# Mutating a minibinder against a capsid protein

The starting design is a 91-residue minibinder that lays its second strand alongside a strand of the target, a capsid protein, pairing backbone to backbone.

Target sequence: MAEFITSSDVPKLVQNQFQQSATGTGYTVLPNGICLEWGSVSVSSGSQQVAVTLPKTLARVYNAVVCVQHPVNEGAYVAYVRAISTSTLTLYKYGSAANTLRWFVVGSVS

Starting binder: GRKLKFKLKKPSKHDNDIIQDGDVRIVIDNKKGEITVNAPKGTKVKIEAENAKDADDKNPSKLRITIKKANGEEHTHVVEYPDPIEVESDQ

The predicted pose of the binder on its target:
């Protein structure tokens, strides 16, 4: 018995190849094992360090970025990646206001 | 969620620390010596001090935080201090 794949089936078949948690803080694993992770974290007023647990633990870490979500043009707020491991992204925020930090990580699961 | 508080006996010049581990959020106010844990039901949080008698930047003491989630996952987080520390629960 032959099975047919229709054009309406193609998007689901491609999507099913990916292990993922596609939420506001989440990840996707490409078929080749590359893992993309993203998220945000709220921080209170004042300068502080933030340790974020990655939603998907990595075997290898390639890169990480962070920015401060800030509604006005102002140079008084800085965020940077202080450290990254296979399970944890450590961020630092300088500045007096409460902010949201938005982050992104690339690595592999194998 | 539930709140736990504890104290650090010595003041610290360390900026505040936040640990965000899924739905578990731990805020360490290092200037006041207060640590607040907000976590969903079924979460167990253990906070231990590992002091070095001569703690400094090269041999820091450590605040070790172990989170055991309701689903059985267990994560450990460490915050380092250049001074000796002591933790007591204020619950």
């Amino acid at each position: 018995m032959a099975e047919f794949i229709t054009s309406s089936d193609v998007p689901k078949l491609v999507q099913n190849q990916f292990q993922q948690s596609a939420t506001g803080t989440g990840y996707t694993v490409l078929p080749n094992g590359i893992c993309l992770e993203w998220g945000s974290v709220s921080v209170s007023s004042g300068s502080q360090q933030v340790a974020v647990t990655l939603p998907k633990t990595l075997a290898r870490v390639y890169n990480a970025v962070v920015c401060v979500q800030h509604p006005v043009n102002e140079g008084a707020y800085v965020a940077y990646v202080r450290a990254i491991s296979t399970s944890t992204l450590t961020l630092y925020k300088y500045g007096s206001a409460a902010n949201t930090l938005r982050w992104f990580v690339v690595g592999s699961v194998s | 969620g539930r709140k736990l508080k504890f104290k650090l006996k010595k003041p610290s010049k360390h900026d505040n620390d936040i640990i965000q581990d899924g739905d578990v959020r731990i805020v360490i106010d290092n200037k006041k010596g207060e640590i607040t844990v907000n976590a969903p039901k079924g979460t167990k949080v253990k906070i231990e001090a590992e002091n070095a008698k001569d703690a400094d930047d090269k041999n820091p003491s450590k605040l070790r935080i172990t989170i055991k989630k309701a689903n059985g996952e267990e994560h450990t987080h460490v915050v380092e201090y250049p001074d000796p520390i002591e933790v007591e629960s204020d619950q």

Binder residues Asn16, Ile18 and Gln20 make main-chain hydrogen bonds along target Gln49, Ala51 and Thr53. At one end, binder Asp15 meets target Ser47 and Tyr92; at the other, binder Asp21 meets target Thr53. All structures here are computed, and every effect on binding is inferred from a model's assessment of the interface, not measured.

Each mutant is built on and compared with the template, the best design so far. Mutations are always in the binder.

1. I18T/R25K/K32E. Ile18 lies against target Val43, Gln48 and Val50, Arg25 hydrogen-bonds to the backbone of target Ser42, and Lys32 has no persistent contact. The combination is predicted to be neutral and is not kept. Thr18 retains the strand pairing and the Val50 contact while hydrogen-bonding to Gln48, and Lys25 still reaches Ser42. Threonine, β-branched like isoleucine, may offset lost packing with its new bond.

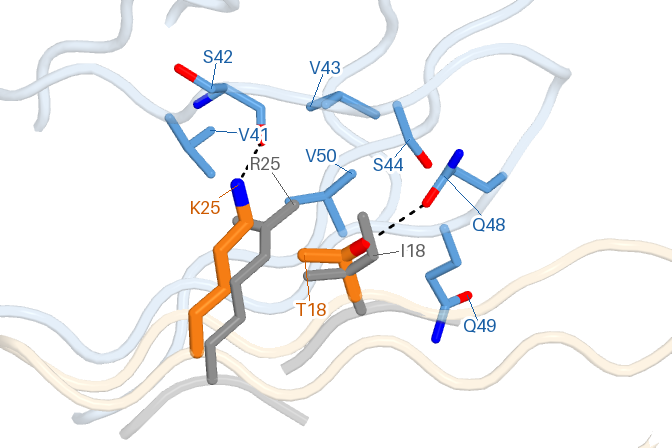
I18T/R25K near target Ser42, Val43, Gln48 and Val50, with old side chains gray, new ones orange and target residues blue. Here and below, any dashes link polar atoms that lie close in one sampled model; the description keeps to bonds found in a majority of the models.

2. D17E/I18V/I19F. Flanking the well-packed Ile18, Asp17 and Ile19 only graze target Gln49 and Ala51, respectively. This mutant is predicted to be deleterious. Phe19 now rests on Ala51, but Val18 keeps only Val50 among its packing partners, and binder Asp15 stops packing against target Ser47. Reduced hydrophobic cover may contribute, though the three effects cannot be separated.

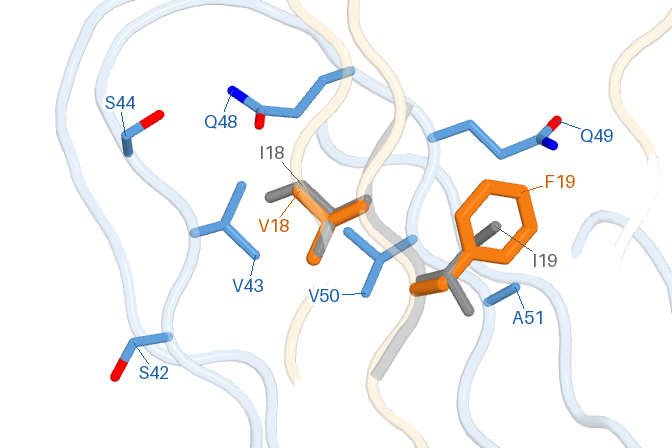
I18V/I19F beside target Val43, Val50 and Ala51.

3. H77D. His77, on the binder's seventh strand, makes only glancing contact with target Thr53. The mutation is predicted to be strongly deleterious. The binder can no longer be placed reliably on the target, which so slight a contact does not explain.

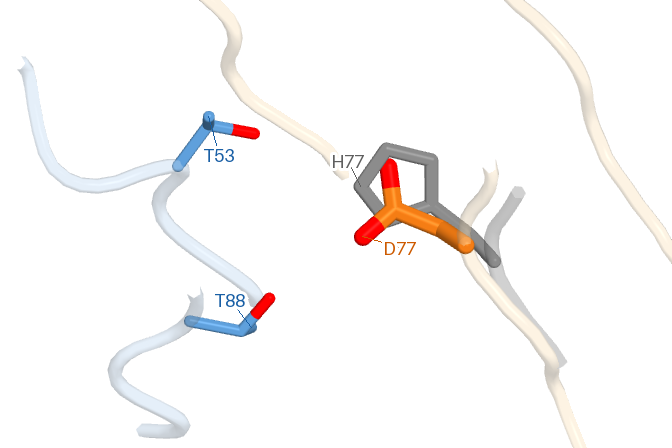
H77D near target Thr53 and Thr88.

4. D15E/Q20L/R25L. Asp15 hydrogen-bonds to target Tyr92, Gln20 lies on target Val41, and Arg25 bonds to target Ser42. Together the changes are predicted to be strongly deleterious. No dependable complex emerges, possibly because the leucines remove hydrogen-bonding groups while glutamate displaces the carboxylate at position 15.

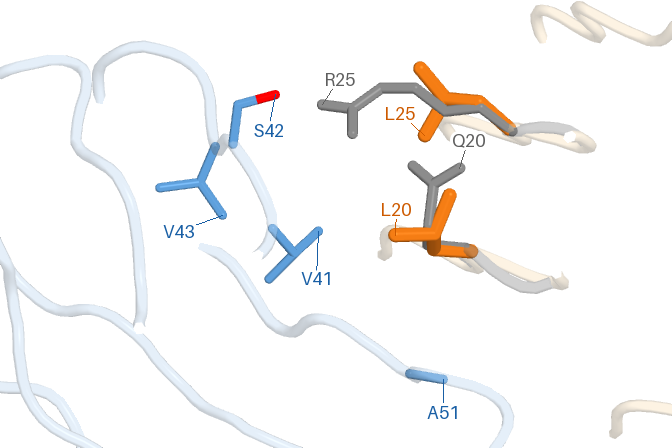
Q20L/R25L laid onto the template's pose, near target Val41 and Ser42.

5. I19M. Ile19 sits within the pairing strand but only brushes target Ala51. Methionine here is predicted to be deleterious. Its own contact is equally faint, yet binder Asn16 loses its backbone bond to target Gln49, Asp21 its bond to target Thr53, and Asp15 its packing on target Ser47. A β-branched residue may help hold this strand extended, which would also fit mutant 2.

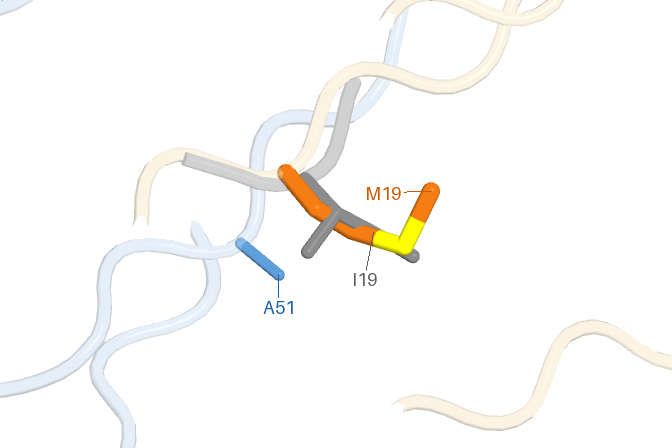
I19M beside target Ala51.

6. I18K. Ile18 covers the hydrophobic patch formed by target Val43 and Val50. The predicted effect is strongly deleterious, with no convincing placement of the binder. A long, charged side chain would probably pay heavily for shedding water against these valines.

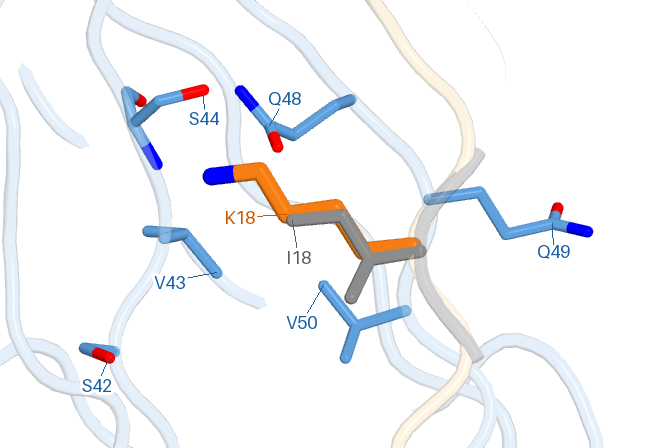
I18K laid onto the template's pose, facing target Val43, Gln48 and Val50.

7. D15R/I18F/I19L. Asp15 touches target Ser47 and Tyr92, Ile18 sits on the valine patch, and Ile19 skims target Ala51. This set is predicted to be strongly deleterious. The docking becomes uncertain, and charge reversal, extra bulk and loss of β-branching are all plausible causes.

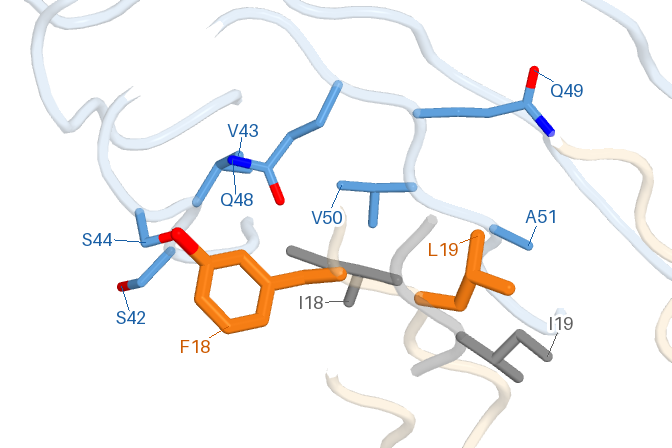
I18F/I19L near target Val43, Val50 and Ala51.

8. I18W/I19W/D21H. The same two isoleucines change along with Asp21, which packs against and hydrogen-bonds to target Thr53. The result is predicted to be strongly deleterious, leaving no well-defined complex. Adjacent tryptophans may be too large for close strand pairing, although His21 could share the blame.

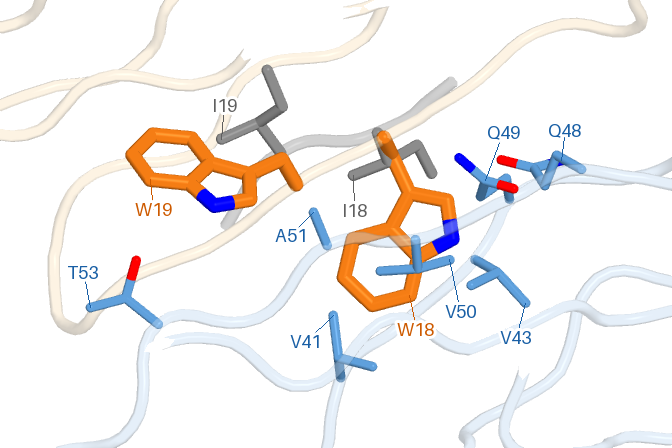
I18W/I19W laid onto the template's pose, near target Val43, Val50 and Ala51.

9. I18N. Asparagine replaces the similarly sized isoleucine that contacts target Val43, Gln48 and Val50. It is predicted to be strongly deleterious, and the binder finds no reliable position. Since threonine is tolerated in mutant 1, polarity alone is an unlikely cause; asparagine also lacks the β-branch and methyl group that threonine shares with isoleucine.

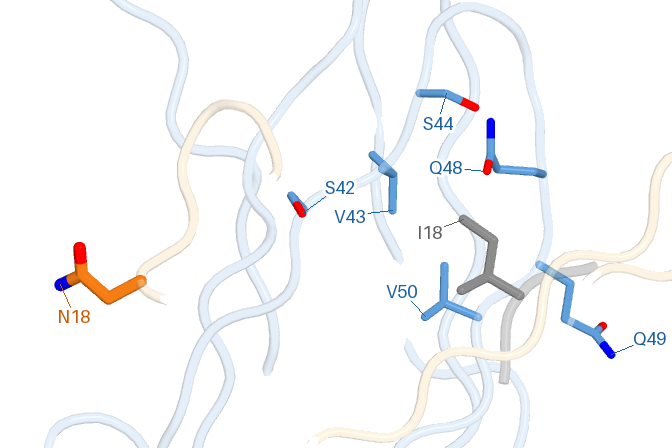
I18N laid onto the template's pose, beside target Val43, Gln48 and Val50.

10. G33E. Gly33, on the binder's fourth strand, has no persistent contact with the target. The mutation is predicted to be strongly beneficial, and this mutant becomes the template. Glu33 has no such contact either, so direct interactions do not explain the gain. Replacing a flexible glycine in a strand may steady the binder's fold.

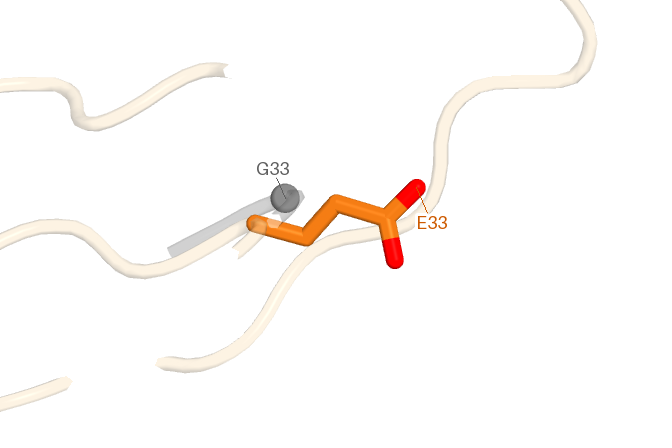
G33E, with no target residue close enough to draw.

11. H14E. In the new template, loop residue His14 hydrogen-bonds to target Gln49 and lies against both it and target Tyr92. Glutamate is predicted to be strongly deleterious. Glu14 disengages, and binder Asp15 and Asn16 lose hydrogen bonds to the backbone of target Ser47, although Ile18 gains packing on target Gln48. A ring at position 14 probably helps seat the whole loop.

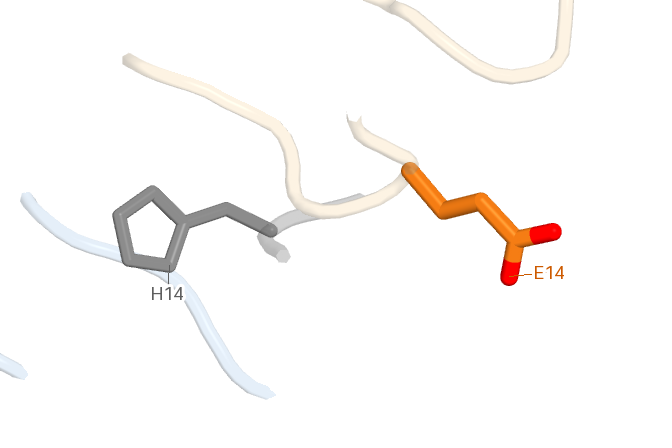
H14E with the old binder laid onto the new pose and no target residue near enough to draw.

12. D21T. Asp21 packs against target Thr53 and hydrogen-bonds to it. The swap is predicted to be neutral, so the template stands. Thr21 preserves both interactions, while binder Lys13 gains a backbone hydrogen bond to target Ser47 and binder His75 settles against Thr53. Position 21 apparently does not need a charge.

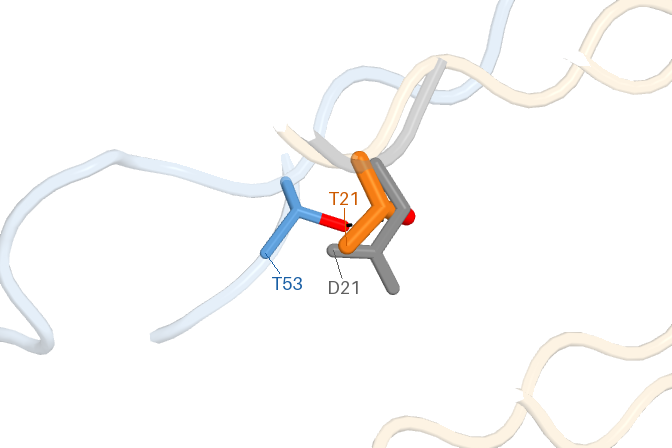
D21T beside target Thr53.

13. K13E/D15E/R25S. Lys13 grazes target Ser47, Asp15 bonds to that serine through both backbone and side chain, and Arg25 reaches the backbone of target Ser42. The trio is predicted to be strongly deleterious, with no trustworthy bound arrangement. Glu15 may overshoot its partner and Ser25 may fall short of its own, but neither is tested alone.

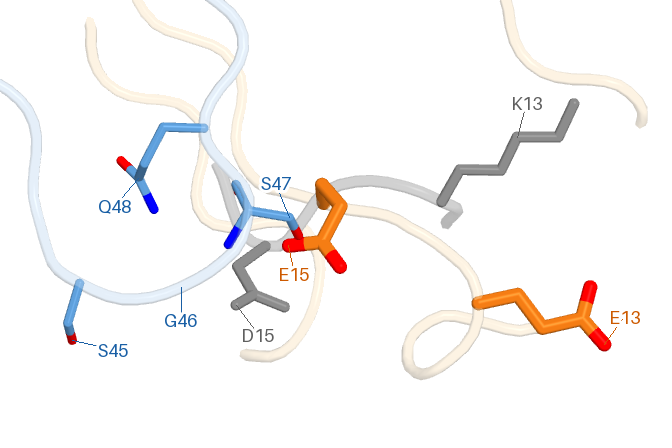
K13E/D15E laid onto the template's pose, near target Ser45, Gly46 and Ser47.

14. Q20L. Gln20 rests on target Val41 while its backbone pairs with target Ala51 and Thr53. On its own, leucine is predicted to be strongly deleterious. The complex becomes ill-defined, so this mutation could suffice to account for mutant 4. The contacts offer no clear reason, since leucine could in principle make them all.

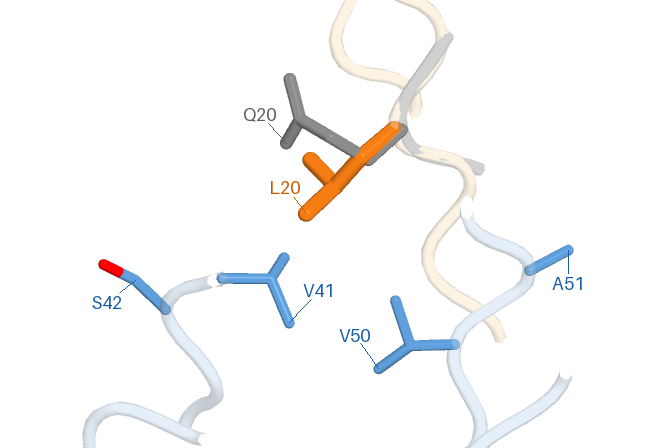
Q20L laid onto the template's pose, near target Val41 and Ala51.

15. D15Q. Asp15 fits closely against target Ser47, its side chain hydrogen-bonding to the serine's backbone. This change is predicted to be strongly deleterious. No reliable docking remains, which suggests that the loop depends on aspartate's short reach, its charge, or both.

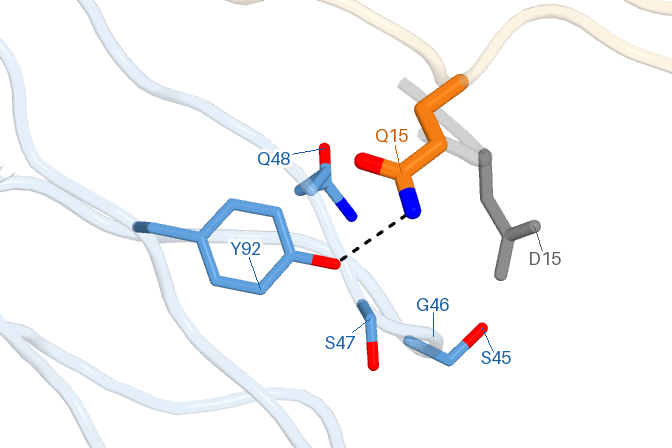
D15Q near target Gly46, Ser47 and Tyr92.

16. N16E. Asn16 pairs with the backbone of target Ser47 and Gln49, and both packs against and hydrogen-bonds to target Gln48. The mutant is predicted to be deleterious. Glu16 keeps the pairing and packing but trades the Gln48 bond for one to target Ser44. The shorter, neutral amide seems the better fit.

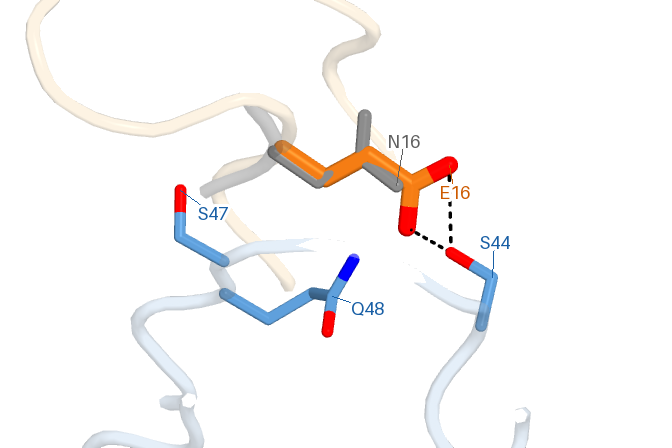
N16E among target Ser44, Ser47 and Gln48.

17. H14E/D15E/Q20R. His14 lies on target Gln49 and Tyr92, Asp15 on target Ser47, and Gln20 on target Val41. Replacing all three is predicted to be strongly deleterious, and the binder's position is left unresolved. H14E is already damaging alone, so this says little about the other two.

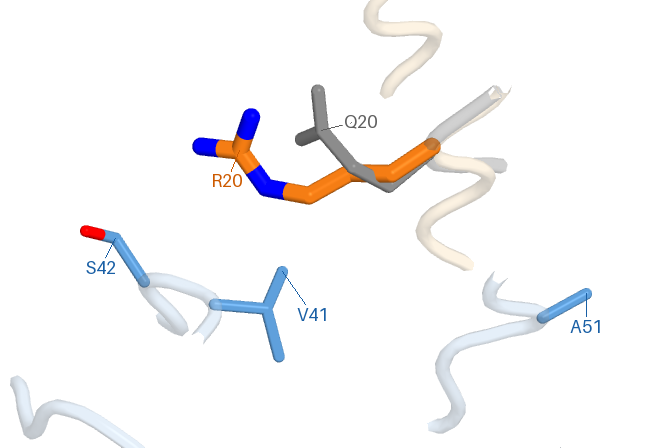
Q20R laid onto the template's pose, near target Val41, Ser42 and Ala51.

18. H14F/D21S/D83G. His14 contacts target Gln49 and Tyr92, Asp21 contacts target Thr53, and loop residue Asp83 has no lasting partner on the target. The combination is predicted to be beneficial and becomes the template. Phe14 keeps the packing without histidine's hydrogen bond, and Ser21 keeps the bond to Thr53. Binder Lys13 and Asp17 gain hydrogen bonds to target Ser47 and Gln49, respectively, and binder His75 packs against Thr53. An aromatic ring plausibly suits Tyr92, but no single mutation can be credited.

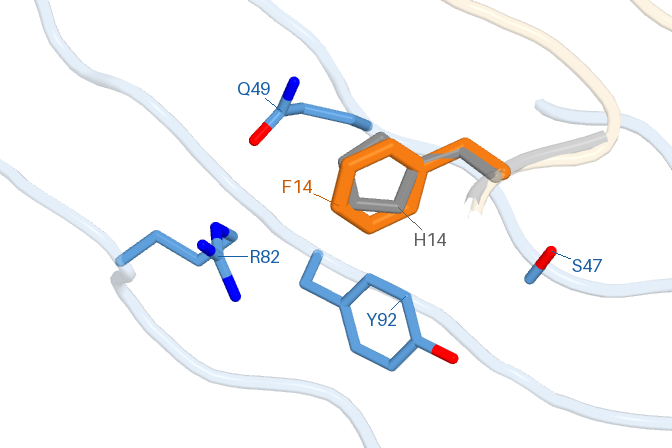
H14F near target Ser47, Gln49, Arg82 and Tyr92.

19. D15L. Asp15 still hydrogen-bonds to target Ser47 through both main chain and side chain. Leucine is predicted to be strongly deleterious. Leu15 leans on target Gly46 and retains the backbone pairing with Ser47, but the other bonds to that serine disappear. Nonpolar contact appears a poor substitute against this polar loop.

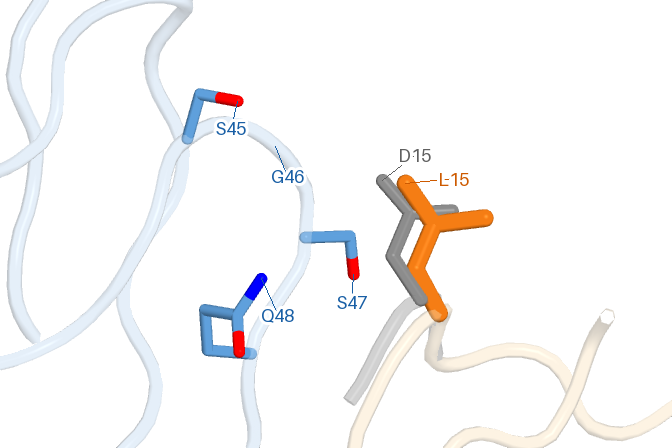
D15L beside target Gly46 and Ser47.

The best design overall is mutant 18, which carries H14F/D21S/G33E/D83G relative to the start. Its interface is modelled with confidence and is predicted to be much better than the original.

Final binder: GRKLKFKLKKPSKFDNDIIQSGDVRIVIDNKKEEITVNAPKGTKVKIEAENAKDADDKNPSKLRITIKKANGEEHTHVVEYPGPIEVESDQ

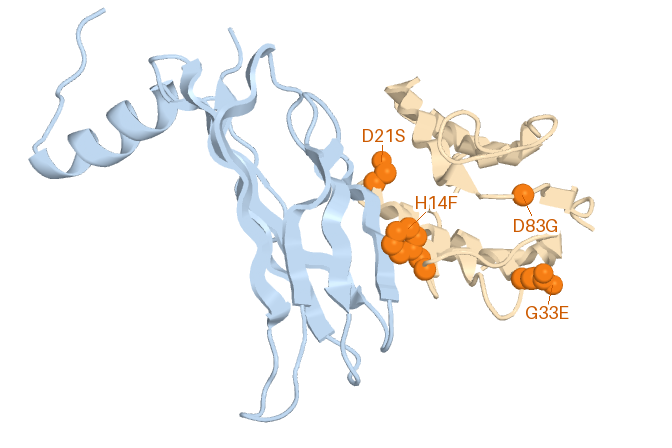
The final complex, with the target pale blue, the binder pale orange and side chains that differ from the start as orange spheres.

The predictions favor a binder that pairs with the target backbone from Ser47 to Thr53, using binder positions 15, 16, 18 and 20. At one end, they favor a ring at 14 against target Gln49 and Tyr92, aspartate at 15 for target Ser47, and asparagine at 16 for target Gln48. In the middle, they favor a compact β-branched residue at 18 over target Val43 and Val50, isoleucine at 19 and glutamine at 20. Near target Thr53, a small hydrogen-bonding residue suits 21, with histidine retained at 77. Arginine or lysine at 25 can reach target Ser42, and away from the interface glutamate is much preferred to glycine at 33.

They disfavor glutamate at 14 or 16, longer or nonpolar replacements at 15, lysine or asparagine at 18, methionine at 19, leucine at 20 and aspartate at 77. Large aromatics at 18 and 19 also look unpromising, although they appear only alongside other mutations.